Student: The target is a DUF7803 domain-containing protein from Mesangiospermae, with this sequence: MDVDSQPTMEETILVGDDLMMGLPSPVIPQEIASHVLQGVDLCDGILRNLFLCLQINDIEPFCQDELALYRQCAEKRDKELRQRLQDSERKLGLSMPLDQAKERAGQLESEVTSLERRLILASGIEGIEGFRQRWSLHGRLTDTKRRLESLKLGMENRKEDEPSKSPTRKRWFFW

The starting minibinder is: MRRRRRRGMSKEDLRRRAESTARAIANLMFEADEIMDWVHPSEIDEEMRELLIGLKKVLKRRIRKLREAIEELEEQ

In silico complex, binder last:
């Protein structure tokens, strides 16, 4: 039996509209983070302007232009980050030792299962915390599935698994 | 002459504006946590971390003030 919580305004507002939100910013695995983040515009100048606006306009939420600019920047940023994440997984599937690639795929499959289970559990949590968990978990699940798919595509595109390569690079080159 | 209440800023309109603003703020709070994880810690940008920490504090204050304003409106 759910507790009769008196939701705060924030909790009521967030729960009523969680399906209308897009994906949250992606989680970036630490082992590829420096590569994925290199050179990406993190929208820091726009975030700084938004911060200054919010400090000055304490009574009214009139920083709508700054919010809109951030949304636009964040959409481009996150699209690029997701593309880089998928490209990195594809490259790993193509180039890392096959047994290690298979183990990584198993880890991602296990994470998908764990995220699906956590999403079921989060459906029973009310208020802003429940919304936050569902939104974050849905984004992670979507991204993890795409990473797994990209890793598998890289594994399928490897050169034939064979190994007895010609010893001489010159001969190989001529064919 | 009796002035008809126009409802330019009715209780419903104020609530809807508060909801839209609260959603935008909540999204920024969740994203600030995620960006902080990206730039974690000593490796990337201390200025960015301080900005995100300050931003989260301001966003929390704004949500609290929105909540107080709506509660005040409902008491009327």

Tutor: All structures and effects here are computed predictions, and none has been confirmed by experiment.

Student: What does L59→K do to the binder?

Tutor: It is expected to hurt. L59, on the binder's second helix, rests against target L54, whereas the lysine mutant cannot be placed on the target with confidence. A charge may be unwelcome beside that leucine.

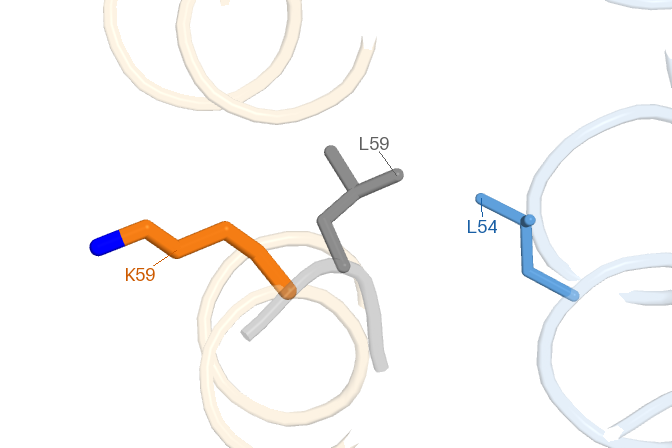
L59→K beside target L54, with the old side chain gray, the new one orange and target residues blue. The close-ups each come from a single predicted structure, whose polar contacts are dashed; a bond that most other predictions lack is treated as absent in the text.

Student: And E19→L/M48→R?

Tutor: This mutant ranks worse, again with no reliable binding position. Binder E19 has no lasting target contact, while M48 lies against target D44. Arginine might seem a natural partner for aspartate, but no salt bridge can be established, and either mutation could be responsible.

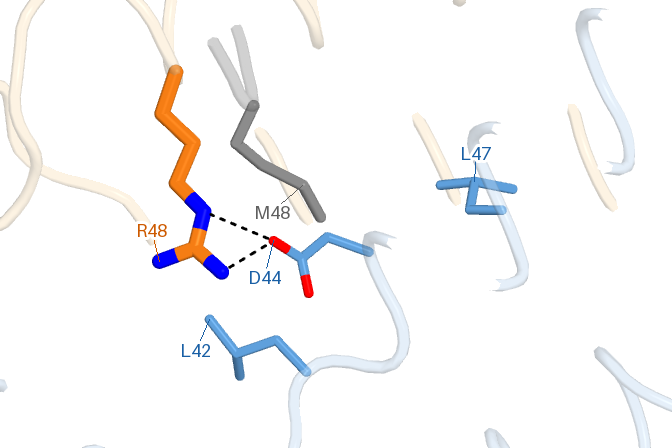
M48→R with target L42, D44 and L47.

Student: What about E31→R/V39→R?

Tutor: It ranks about the same, so the parent stays. E31, on the first helix, hydrogen-bonds to target Y70 and pairs with R71, but sits near the acidic D78. Arginine pairs with D78 and reaches S25 and W135, yet meets the positive R77, perhaps trading one repulsion for another. In the binder's loop, R39 leans on target L42, which valine only grazes.

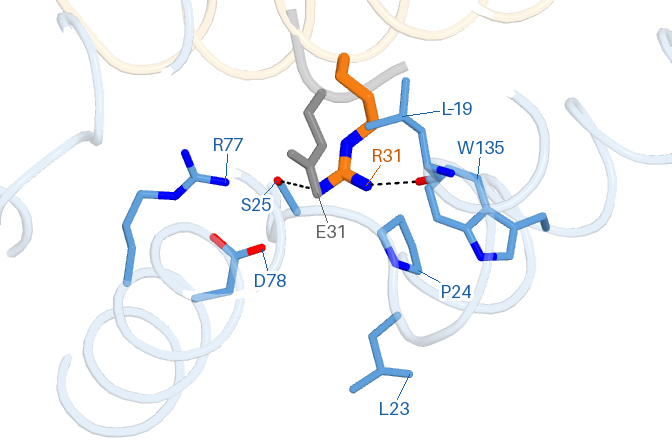
E31→R with target S25, R77, D78 and W135.

Student: How does R2→I/N27→V fare?

Tutor: It is expected to enhance affinity greatly and becomes the parent. Binder position 2 makes no consistent contact either way. N27 lies against target M21 and W135, while valine sits against F131 and W135, an aromatic patch that plausibly prefers a nonpolar partner. The binder shifts, gaining a salt bridge from its R17 to target E60 and losing those to target R71 and D58 from E31 and K65. Valine is the likelier cause, though neither mutation is seen alone.

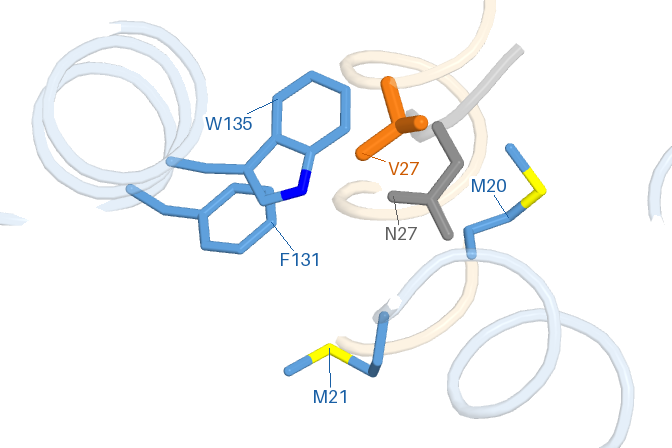
N27→V with target M20, M21, F131 and W135.

Student: What happens with F30→W/E31→I?

Tutor: The pair ranks worse. Binder F30 rests on target W135 and S136, but tryptophan lies against M20, I128 and R132 as the binder moves. Isoleucine touches target L19 and Y70, without glutamate's hydrogen bond to the tyrosine. Extra bulk or the lost bond could explain the result.

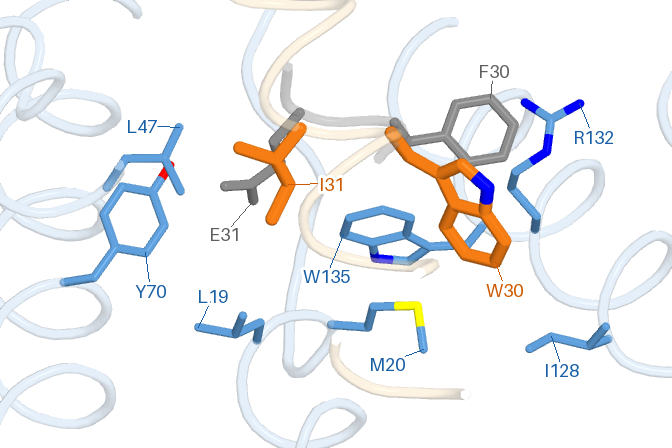
F30→W/E31→I with target L19, M20, Y70, I128, R132 and W135.

Student: And R62→K?

Tutor: That is expected to help, and it is carried forward. Both binder residues hydrogen-bond to the backbone of target L54 and N57 and form a salt bridge with D58. Lysine lies against L54 rather than N57. Its slimmer tip may fit better, but such similar contacts leave the reason uncertain.

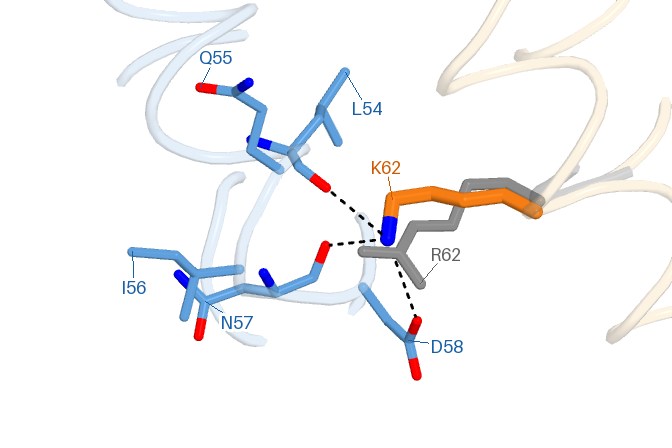
R62→K with target L54, N57 and D58.

Student: What does M1→K/L59→F do?

Tutor: It ranks far worse. Binder residue 1 has no stable contact before or after. Phenylalanine presses on target L54, which L59 only brushes in this parent, but the binder shifts and its F30 leaves target P24 and S136. The ring may be too bulky, although M1→K could contribute.

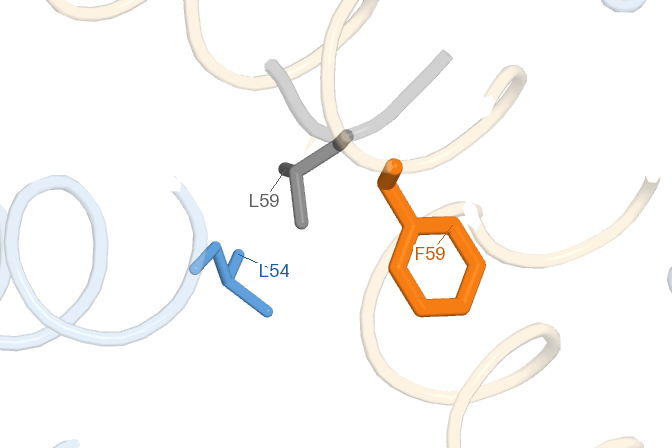
L59→F beside target L54, with the old binder laid onto the new pose.

Student: How about E31→D?

Tutor: It is expected to enhance affinity, giving a new parent. Glutamate bonds to target Y70 but remains near D78. Aspartate keeps that bond, adds one to S25 and forms a salt bridge with R77, so the shorter side chain seems to place its charge better. The binder also resettles, bringing its A24 and I25 onto target F62, though its K62 loses the salt bridge to target D58.

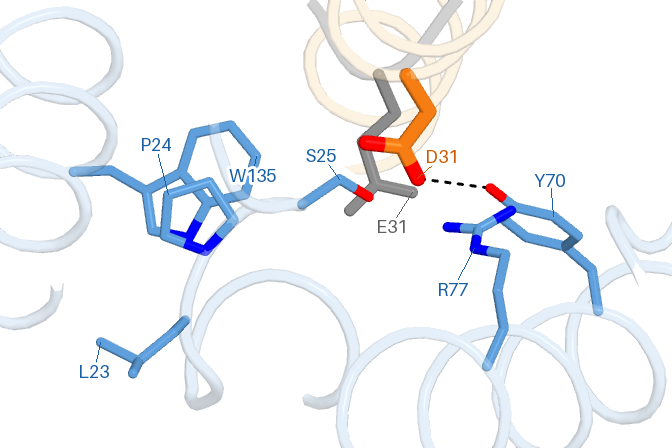
E31→D with target S25, Y70 and R77.

Student: And R23→Q?

Tutor: It is expected to hurt badly. Binder R23 forms a salt bridge with target D17 while lying along M20 and F131. Glutamine touches I128 and F131 but has no charge to offer D17. The site appears to favor arginine's combination of length and positive charge.

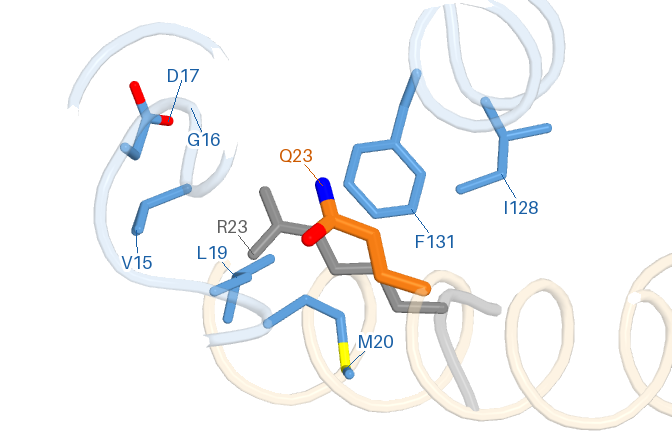
R23→Q with target D17, M20, I128 and F131.

Student: What comes of D31→N/V58→F?

Tutor: A large reduction in affinity is expected. Asparagine keeps the hydrogen bonds to target S25 and Y70 but loses the R77 salt bridge. Phenylalanine adds target Q55 to valine's contacts with F51 and L54. The binder shifts, and its first helix leaves target F62. Lost charge, added bulk or both may be responsible.

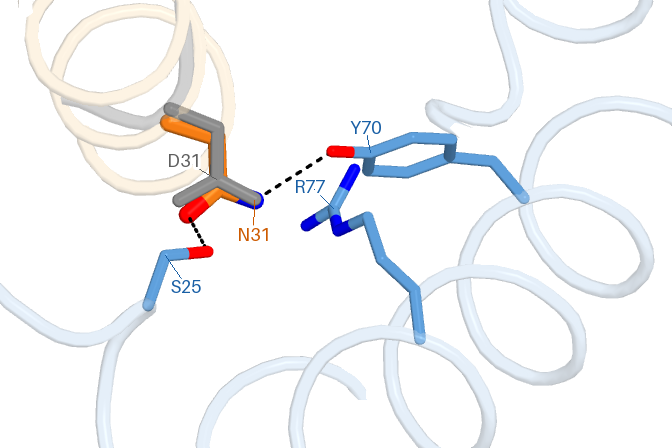
D31→N with target S25, Y70 and R77.

Student: What about E74→R?

Tutor: It ranks worse. Neither residue, near the end of the binder's second helix, holds a contact with the target. Elsewhere, binder S20 leaves target L14 and R23 loses its salt bridge to target D17. Any effect seems indirect, and the local contacts don't explain it.

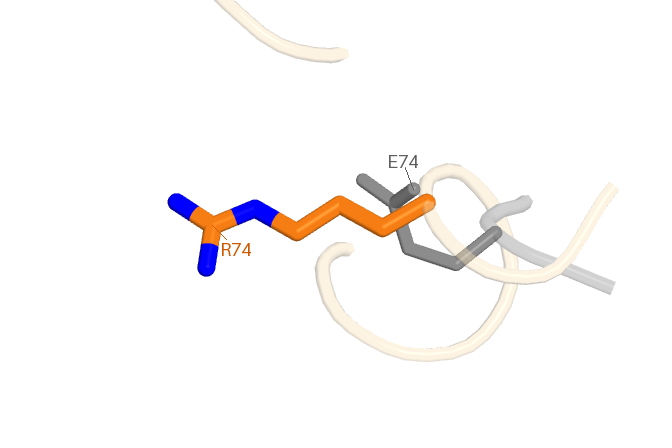
E74→R, with no target residue close enough to be drawn.

Student: And L28→I?

Tutor: This mutant ranks far worse. Both side chains touch target L50, L67 and Y70, but the binder shifts, bringing its D31 near the like-charged target D78 and taking A24 off target F62. Isoleucine branches closer to the backbone, which may seat the helix differently despite equal size.

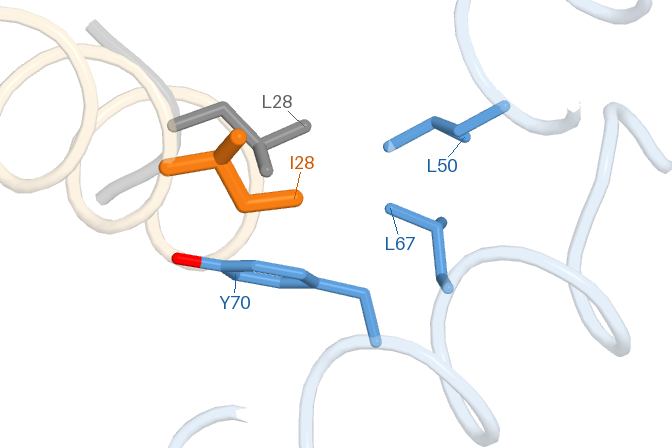
L28→I with target L50, L67 and Y70.

Student: What does M48→N do?

Tutor: It is expected to reduce affinity sharply. Binder M48 lies against target D44, which asparagine hardly reaches. The binder moves, losing contacts with target L14 and F62 and the D17 salt bridge. A short polar side chain may give this end of the helix too little support.

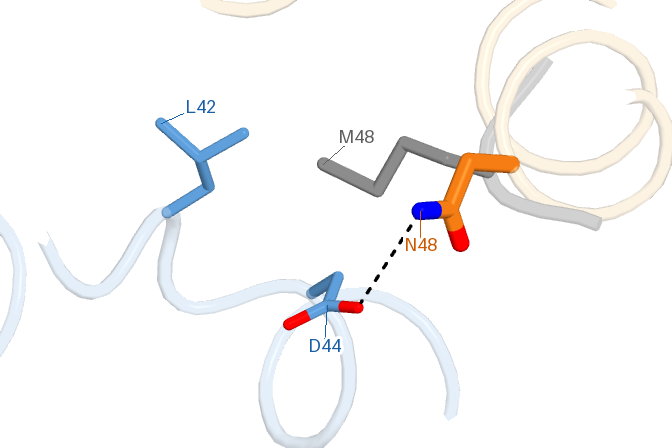
M48→N with target L42 and D44.

Student: And M48→F?

Tutor: It ranks about level, and methionine stays. Phenylalanine keeps the contact with target D44 and adds L42 and L47, while binder T21, A24 and I25 lose target F62. Gains and losses may cancel, and a large nonpolar residue seems acceptable here.

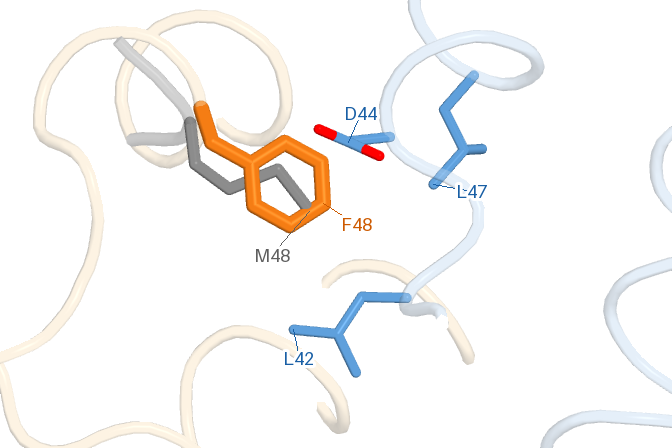
M48→F with target L42, D44 and L47.

Student: How does R6→Y/A24→I fare?

Tutor: It is expected to hurt. Binder R6 has no regular partner, and tyrosine merely skims target E60. A24 nestles against target F62 and L67, whereas isoleucine touches G16 and L67 as the binder shifts. The space may suit a small residue, but the two mutations cannot be separated.

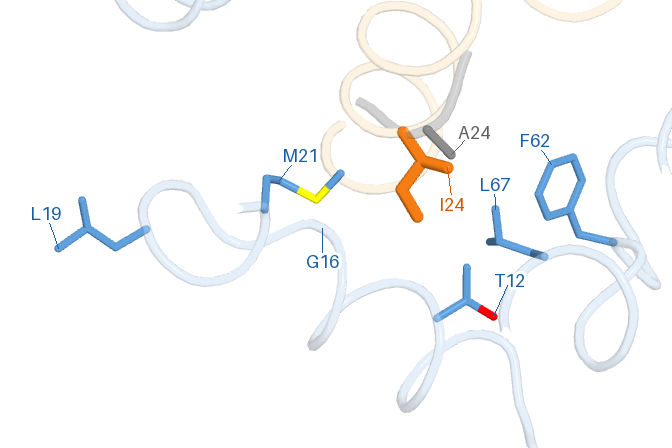
A24→I with target G16, F62 and L67.

Student: Which design is best overall?

Tutor: The one carrying R2→I/N27→V/E31→D/R62→K, which ranks far better than the start and has a confidently predicted interface: MIRRRRRGMSKEDLRRRAESTARAIAVLMFDADEIMDWVHPSEIDEEMRELLIGLKKVLKRKIRKLREAIEELEEQ

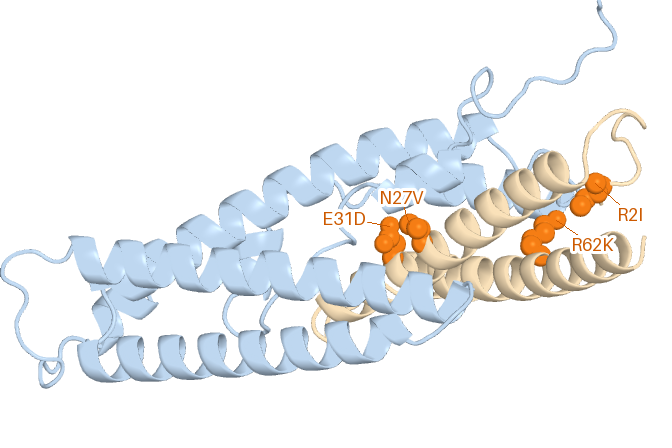
The whole final complex, with the target pale blue, the binder pale orange and side chains that differ from the start as orange spheres.

Student: So what does this target want from a binder?

Tutor: On the binder's first helix, the predictions favor a short acid at 31 for target S25, Y70 and R77, arginine at 23 for target D17, and leucine at 28 against target L50, L67 and Y70. Valine at 27, against target L19, M20 and W135, probably helps too. Binder A24 sits by target F62, F30 rests on target W135, and W38 fills a broad site including target P26, L37 and L81, though it is never varied.

On the second helix, they favor methionine or phenylalanine at 48 and lysine at 62, bonded to the target backbone. Binder L51, L55 and V58 cover target F51.

They disfavor glutamine at 23, isoleucine at 28, asparagine at 48, lysine at 59 and arginine at 74. Extra bulk at 24, 30, 58 or 59 also looks risky, although that evidence comes only from paired mutations.